Antibody Fv variants against a bacterial Wzt C-terminal domain-containing protein

The target is a bacterial Wzt C-terminal domain-containing protein, and the sequence used may be a single domain of it. The site is a surface of β-strands and adjoining loops, bearing both basic and acidic side chains. All structures and binding outcomes described here are computed predictions, and none comes from an assay.

Target sequence: MKVEIFTLCDAATADAGGKLNILGSFDRINAAAIPVTHPLCALAIKLRFERLEEGQKRIRISFMDTDGTAVMPTLEAATQVSFPPGEHSVTACLVLQIQQIKLPNYGEYSIDLAVDGRHEASIPFFVRPPLGQETES

Starting Fv: VH: QVQLQQWGAGLLKPSETLSLTCAVYGGSIRGYYWSWIRQPPGKGLEWIGEILHRRRENYNPSLKSRVTMSVDTSKNQFSLKVSSVTAADTAVYFCARQYDDPDSGNVWGKGTTVTVSS VL: QSVLTQPPSASGTPGQRVSISCSGSSSNIGTMIVWWYQQLPGTAPKLLIFANNERPSGVPDRFSGSKSGTSASLAISGLRSEDEADYYCAATEASTGLMVFGTGTKVTVL

The two are predicted to dock like this:
Amino acid sequence: MKVEIFTLCDAATADAGGKLNILGSFDRINAAAIPVTHPLCALAIKLRFERLEEGQKRIRISFMDTDGTAVMPTLEAATQVSFPPGEHSVTACLVLQIQQIKLPNYGEYSIDLAVDGRHEASIPFFVRPPLGQETES
Amino acid sequence: QVQLQQWGAGLLKPSETLSLTCAVYGGSIRGYYWSWIRQPPGKGLEWIGEILHRRRENYNPSLKSRVTMSVDTSKNQFSLKVSSVTAADTAVYFCARQYDDPDSGNVWGKGTTVTVSS
Amino acid sequence: QSVLTQPPSASGTPGQRVSISCSGSSSNIGTMIVWWYQQLPGTAPKLLIFANNERPSGVPDRFSGSKSGTSASLAISGLRSEDEADYYCAATEASTGLMVFGTGTKVTVL
Repeated sequence: MKVEIFTLCDAATADAGGKLNILGSFDRINAAAIPVTHPLCALAIKLRFERLEEGQKRIRISFMDTDGTAVMPTLEAATQVSFPPGEHSVTACLVLQIQQIKLPNYGEYSIDLAVDGRHEASIPFFVRPPLGQETES
Repeated sequence: QVQLQQWGAGLLKPSETLSLTCAVYGGSIRGYYWSWIRQPPGKGLEWIGEILHRRRENYNPSLKSRVTMSVDTSKNQFSLKVSSVTAADTAVYFCARQYDDPDSGNVWGKGTTVTVSS
Repeated sequence: QSVLTQPPSASGTPGQRVSISCSGSSSNIGTMIVWWYQQLPGTAPKLLIFANNERPSGVPDRFSGSKSGTSASLAISGLRSEDEADYYCAATEASTGLMVFGTGTKVTVL
């Protein structure tokens, strides 16, 4: 399988035709102080499967700081991968709404994607002070 | 098909370090989460932790201070160490690749019986 | 560590239906995928049900799983002597990302 899209954004939808809409993809949260709570965002995911990969898939998404400590609850979902007759490749789109993320520190965070126990992708995001403001220890 | 073979010392004294190894056959150790689970005599299953090589280690909080997992990619093996053992660490220990491909099923080792003498 | 609660035992005669409950919380069963394992005496656990109600290849269709709210259930229809085993539910605890096993149910075939 391949990860075609895996991004944080301000909002996302997946329509009935399987189209993924992404508004405002980002990798940075500017915060004047920590801890900060980010009120609302979304995670948009598009996965490509080949014919031999038909069936139920367990998807796990983990949000972590640089030390590997979880910063929000692990997300887990199942998706059915099915192939129409004659199709050899299909996609699955997943949109996860994320509310009230509490981020305790400035720095780099990561979001890990695993499918059926296999790590498939990681994306970073960053919490930083506004431009021209220094962090305090 | 992926298969697991596990080994390690089965009899320990209090305060010693438990060391177990699990070899992976028929697949690569890279890119998968690998777990250790234990089962005290006559009791249920207890998850110890999981490791993704060079990326993530996640341990049961009740054991985290005493547990280390590692991966040796050259030997296609992963390992568990539990320091400062007591009689409460007496159990059968299993290695596993949990959450495997549903068509191939889960993969568990056959278990290693570990006894900590009083 | 969070615990998923199962009855300690269940029994039936050959051909009967046996159900095993698994009670958890909104932070595990309520939001996470439920797994069921069968452990025959002296062996490692074997995956029996995944994704709440799906069977891996080779698992007979007399095994079925379901989930409602914060509880899950495993049913064994047409009970057979080889079904005598311990059965465990499992789920990830969302708040920690940790696997949690149920307390286990010993099924006896009378």

Numbering is sequential along each chain and follows no antibody scheme. Binder residues are marked HC (heavy chain) or LC (light chain), and unmarked residues belong to the target. In the starting model, the HC loops meet the stretch from Asp116 to His119 and form salt bridges with Arg60 and Asp112. The LC lies over Gln56, Arg58 and the strand from Thr74 to Ala78.

Trial 1. Carrying HC glycine 31 to asparagine and HC asparagine 58 to lysine, the predicted complex appears less stable than the starting one. HC Gly31 in CDR-H1 makes a main-chain hydrogen bond with His119, while HC Asn58 in CDR-H2 has no lasting contact. The variant cannot be placed reliably on the target, so contacts do not explain the decline. Neither mutation is kept.

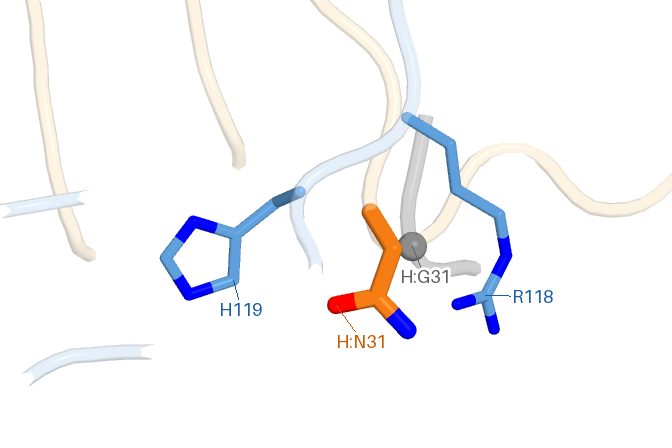
HC glycine 31 to asparagine beside Arg118 and His119, with the old residue in gray, the new side chain in orange and target residues in blue. Here and below, any dashes link polar atoms that lie close in one sampled model; a bond that most other predictions lack is treated as absent in the text.

Trial 2. The variant with LC threonine 31 to arginine and LC threonine 92 to aspartate is predicted to bind far worse. LC Thr31 only grazes Glu76, whereas LC Thr92 in CDR-L3 hydrogen-bonds to it. An aspartate there could repel the glutamate, although the variant's binding geometry is too uncertain to confirm this. The starting design stands.

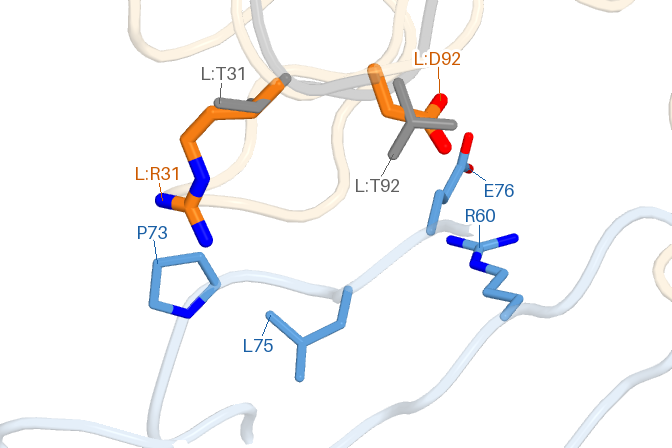
LC threonine 92 to aspartate and LC threonine 31 to arginine, with Arg60, Pro73, Leu75 and Glu76.

Trial 3. If HC glycine 31 were changed to threonine, HC tyrosine 32 to glycine and LC isoleucine 33 to alanine, binding would be expected to suffer severely. HC Tyr32 rests against Arg118, next to the main-chain bond of HC Gly31. LC Ile33 in CDR-L1 covers Arg58, Ala77 and Ala78. No dependable structure emerges, but removing these large side chains plausibly costs packing in both chains. The mutations are dropped.

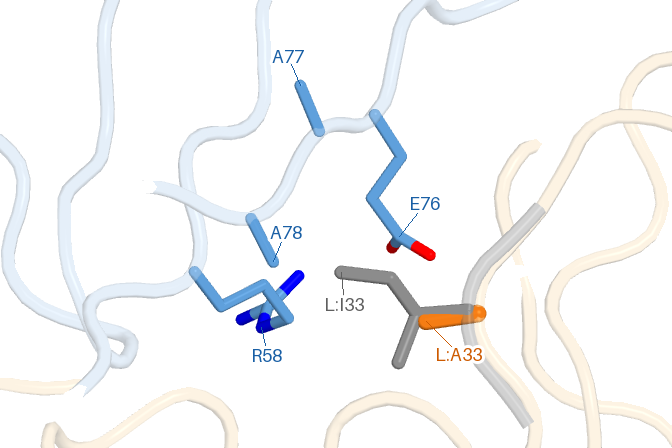
LC isoleucine 33 to alanine, overlaid on the earlier design's pose, with Arg58, Glu76, Ala77 and Ala78.

Trial 4. With LC isoleucine 33 to glutamine and LC alanine 94 to methionine, the modelled complex appears much less stable. LC Ile33 and LC Ala94 hold the same target strand through backbone hydrogen bonds, to Glu76 and Thr74 respectively. The new contacts are unresolved, though a flexible, polar glutamine may cover Ala77 and Ala78 poorly. The starting design is again retained.

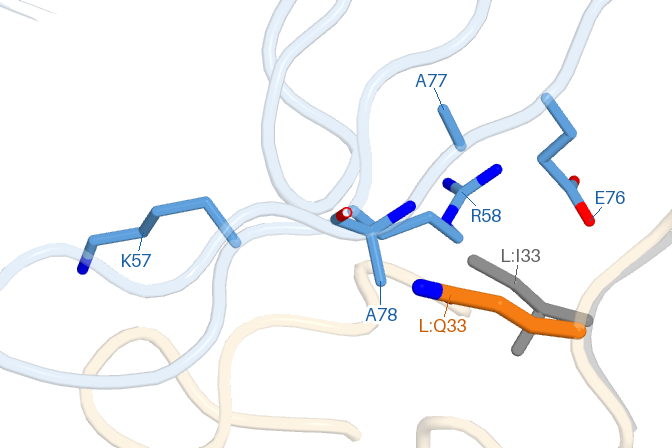
LC isoleucine 33 to glutamine, superposed on the earlier design's pose, with Lys57, Arg58 and Glu76 to Ala78.

Trial 5. The variant with HC arginine 30 to glutamine and HC tyrosine 99 to phenylalanine is predicted to bind far better. HC residue 30 merely brushes Arg118 before and after. In CDR-H3, HC Tyr99 lies against Arg58 and Asp116, whereas the phenylalanine scarcely reaches Asp116, and HC Arg56 loses its hydrogen bond to Ser62. These contacts do not explain the gain, though removing a positive charge near Arg118 may help. This variant becomes the best design so far.

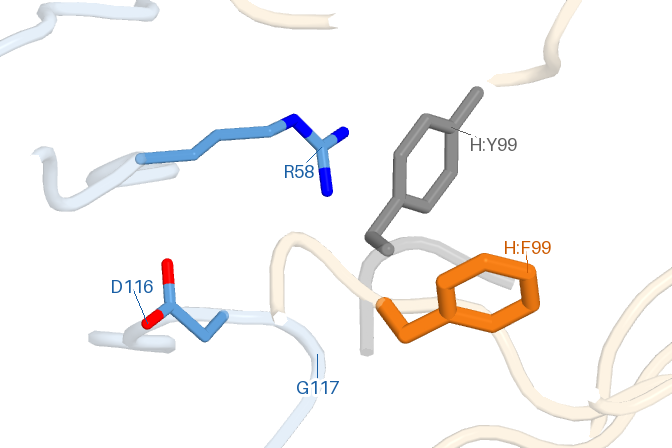
HC tyrosine 99 to phenylalanine, with Arg58, Asp116 and Gly117.

Trial 6. If HC glycine 31 were changed to asparagine and HC tyrosine 32 to phenylalanine, predicted binding would be compromised. HC Asn31 keeps the main-chain bond with His119 and adds packing against Arg118, which either ring at HC 32 also contacts. Elsewhere, HC Asp101 comes close to Asp116, and repulsion between them may offset the added packing. The mutations are not carried forward.

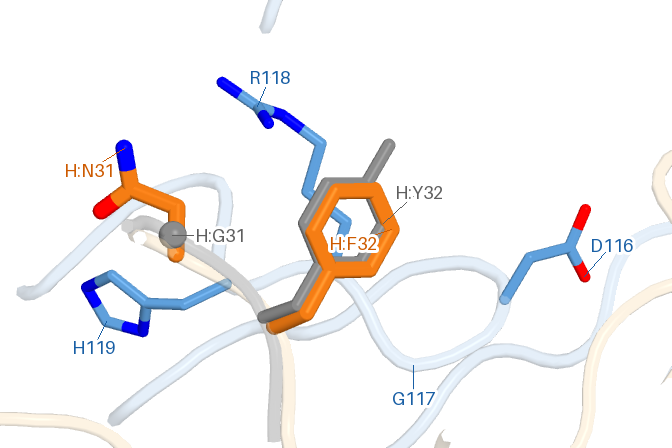
HC glycine 31 to asparagine and HC tyrosine 32 to phenylalanine, beside the stretch from Asp116 to His119.

Trial 7. Carrying HC phenylalanine 99 back to tyrosine and LC isoleucine 33 to phenylalanine, the computed complex appears more stable than that of the best design so far. LC Phe33 retains the contacts with Arg58, Glu76 and Ala78 and also reaches Ala77. HC Tyr99 now lies against Arg60 and hydrogen-bonds to it. LC Thr92 switches its hydrogen bond from Glu76 to Arg60, while HC Asp100 and LC Ala51 engage Arg58. Fuller contact with these arginines may outweigh losing the HC Glu50 salt bridge to Arg60 and the HC Tyr33 backbone bond to Gly117. Both mutations are kept.

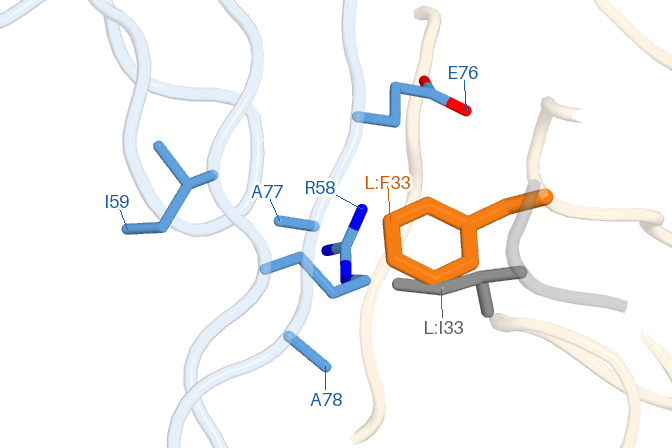
LC isoleucine 33 to phenylalanine, with Arg58, Ile59, Glu76, Ala77 and Ala78.

Trial 8. The variant with HC glycine 31 to asparagine, HC histidine 53 to aspartate and HC asparagine 58 to lysine is expected to bind better. HC Asn31 keeps its backbone bond and settles against Arg118 and His119. HC Tyr33 also meets His119, and HC Arg56 leaves Met64 for a salt bridge with Asp112. HC residue 53 has no persistent contact in either form, and HC Lys58 puts a like charge near Arg60, where the asparagine only skimmed Gly68. Two of these mutations fare worse in trial 1, so the difference may lie in HC Asp53 or the changed background. All three are carried forward.

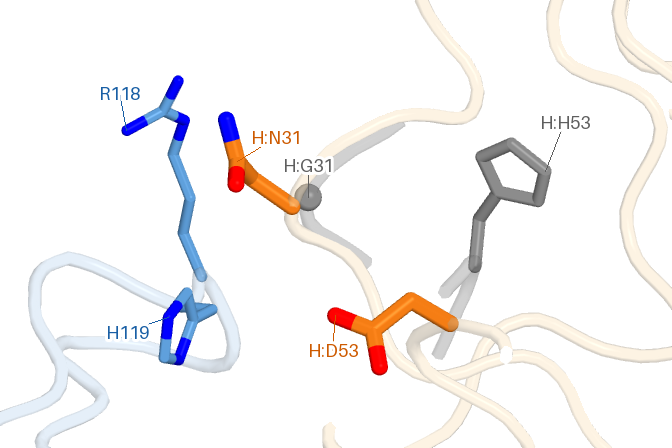
HC glycine 31 to asparagine and HC histidine 53 to aspartate, with Arg118 and His119.

Trial 9. If HC asparagine 31 were changed to aspartate, HC tyrosine 99 to phenylalanine and LC phenylalanine 33 to tryptophan, binding would be expected to weaken. HC Asp31 gains a salt bridge with Arg118 but stops packing against His119. HC Phe99 still touches Arg60, without the hydrogen bonds to it and to Arg58. LC Trp33 reaches Ile59 in place of Ala78, and LC Ala51 parts from Arg58. Together these losses seem to outweigh the salt bridge, and the variant is set aside.

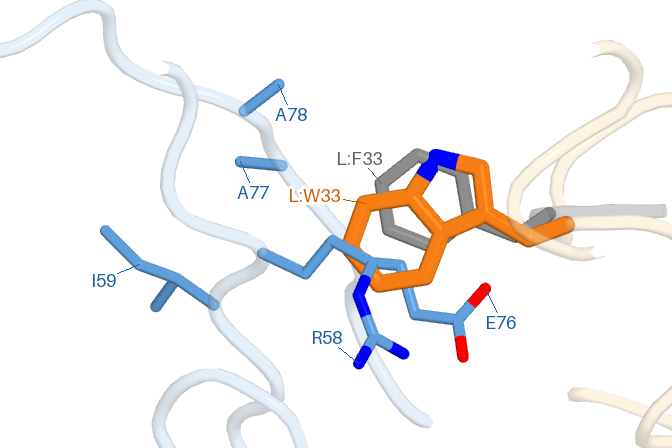
LC phenylalanine 33 to tryptophan, with Arg58, Ile59 and Glu76 to Ala78.

Trial 10. With HC tyrosine 99 to threonine, LC alanine 51 to serine and LC alanine 94 to glycine, the predicted complex appears less stable. HC Thr99 sits against Gly117 and gives up the tyrosine's contacts with Arg58 and Arg60. LC Ser51 replaces packing against Arg58 with a hydrogen bond, and LC Gly94 preserves the backbone bond to Thr74. Losing the ring beside Arg60 is a plausible cause, though it is not tested alone. None of the mutations is kept.

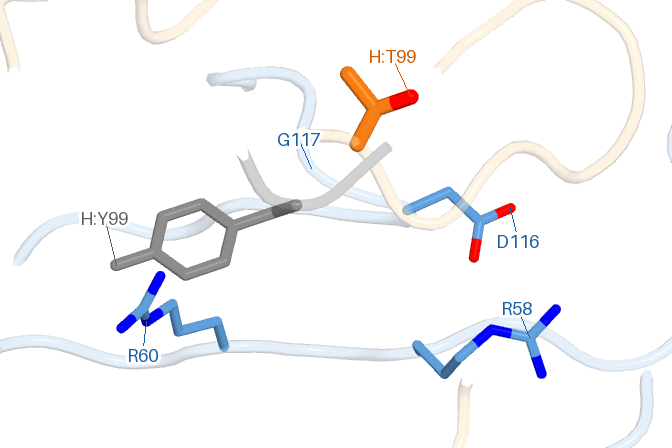
HC tyrosine 99 to threonine, with Arg58, Arg60, Asp116 and Gly117.

Trial 11. The variant with HC tyrosine 33 to arginine and LC threonine 96 to serine is predicted to bind much worse. HC Tyr33 leans on His119, while LC Thr96 has only marginal contact with Ala70. The variant finds no convincing placement. Arginine may sacrifice aromatic packing while adding positive charge near Arg60. The best design so far is unchanged.

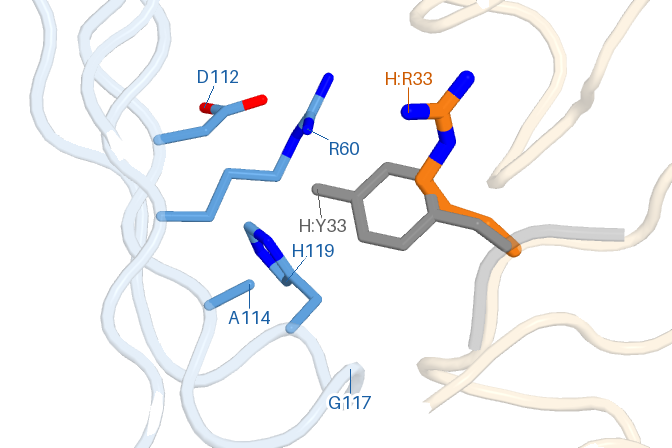
HC tyrosine 33 to arginine, overlaid on the earlier design's pose, with Arg60, Asp112, Ala114, Gly117 and His119.

Trial 12. If HC leucine 52 were changed to valine, LC phenylalanine 33 to tyrosine and LC threonine 92 to tyrosine, computed binding would be badly compromised. HC Val52 maintains contact with His119, but LC Tyr33 no longer covers Ala77 and Ala78, and LC Tyr92 touches Arg60 without the threonine's hydrogen bond. HC Tyr99 also loses its backbone bond to Arg58. A hydroxyl may suit the alanine patch poorly, and a ring at LC 92 may crowd its neighbours. The mutations are dropped.

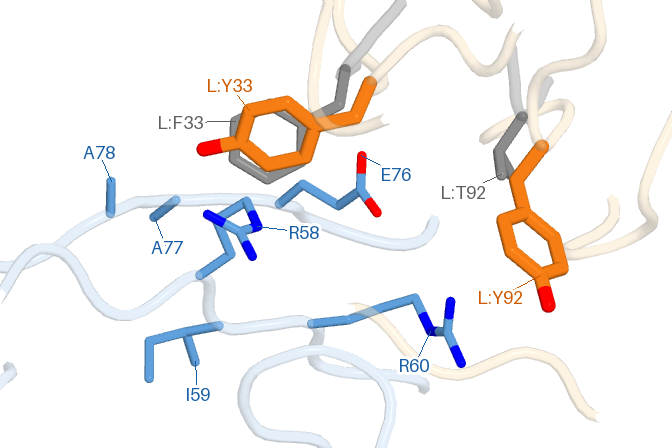
LC phenylalanine 33 to tyrosine and LC threonine 92 to tyrosine, with Arg58 to Arg60 and Glu76 to Ala78.

Trial 13. Carrying HC tyrosine 32 to proline and HC aspartate 101 to glutamate, the modelled complex appears far less stable. Proline removes the ring that meets Arg118 and could distort CDR-H1 beside its bond to His119. Glutamate preserves the negative charge that HC Asp101 places near Asp116. Without a trustworthy model of the variant, the cause remains an inference. Neither mutation is retained.

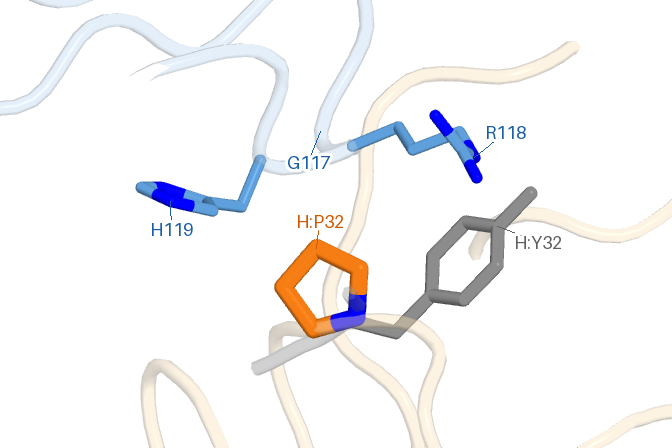
HC tyrosine 32 to proline, superposed on the earlier design's pose, with Gly117, Arg118 and His119.

Trial 14. The variant with HC tyrosine 99 to glycine and LC methionine 32 to phenylalanine is expected to bind far worse. HC Gly99 gives up Arg58 and Arg60 and hardly reaches Asp116 and Gly117. LC Phe32 keeps the methionine's contact with Glu76 but loses Thr74. The HC Glu50 salt bridge to Arg60 returns, but apparently cannot compensate, as LC Thr92 loses its bond to Arg60 and CDR-H1 packs less against His119. The variant is not kept.

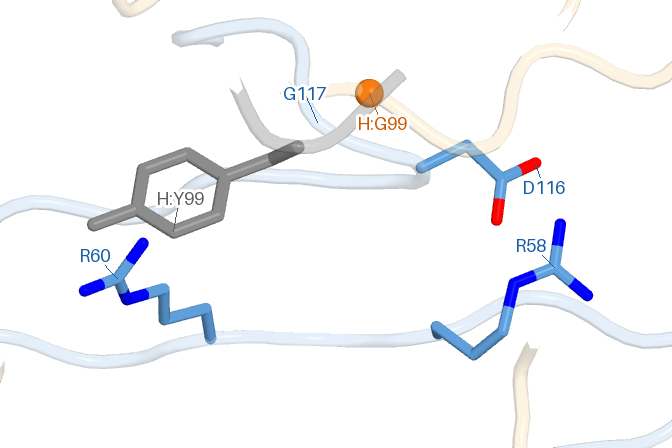
HC tyrosine 99 to glycine, with Arg58, Arg60, Asp116 and Gly117.

The best design overall comes from trial 8 and is predicted to bind far better than the start. It differs by HC Gln30, HC Asn31, HC Asp53, HC Lys58 and LC Phe33.

Final Fv: VH: QVQLQQWGAGLLKPSETLSLTCAVYGGSIQNYYWSWIRQPPGKGLEWIGEILDRRREKYNPSLKSRVTMSVDTSKNQFSLKVSSVTAADTAVYFCARQYDDPDSGNVWGKGTTVTVSS VL: QSVLTQPPSASGTPGQRVSISCSGSSSNIGTMFVWWYQQLPGTAPKLLIFANNERPSGVPDRFSGSKSGTSASLAISGLRSEDEADYYCAATEASTGLMVFGTGTKVTVL

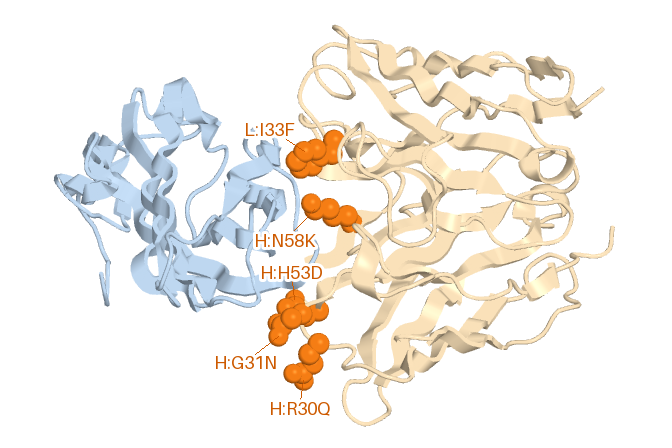
The whole final complex, with the target in pale blue, the binder in pale orange and side chains that differ from the start as orange spheres.

The predictions favor a binder that packs around Arg58, Arg60, Arg118 and His119, although no mutation is tested alone. At LC 33 they favor a nonpolar side chain, preferably phenylalanine, spanning Arg58 and the alanine patch. Arg60 appears well served by tyrosine at HC 99 and a small hydrogen-bonding threonine at LC 92, though phenylalanine at HC 99 also occurs in an improved variant. Aromatic rings at HC 32 and HC 33 cover Arg118 and His119, HC Arg56 pairs with Asp112, and HC 31, LC 33 and LC 94 supply backbone hydrogen bonds. Asparagine at HC 31 accompanies both gains and losses. The predictions disfavor variants with small or polar residues at LC 33, short side chains at HC 99, acidic or bulky residues at LC 92, or no ring at HC 32 or HC 33, and an added salt bridge does not reliably make up for lost packing.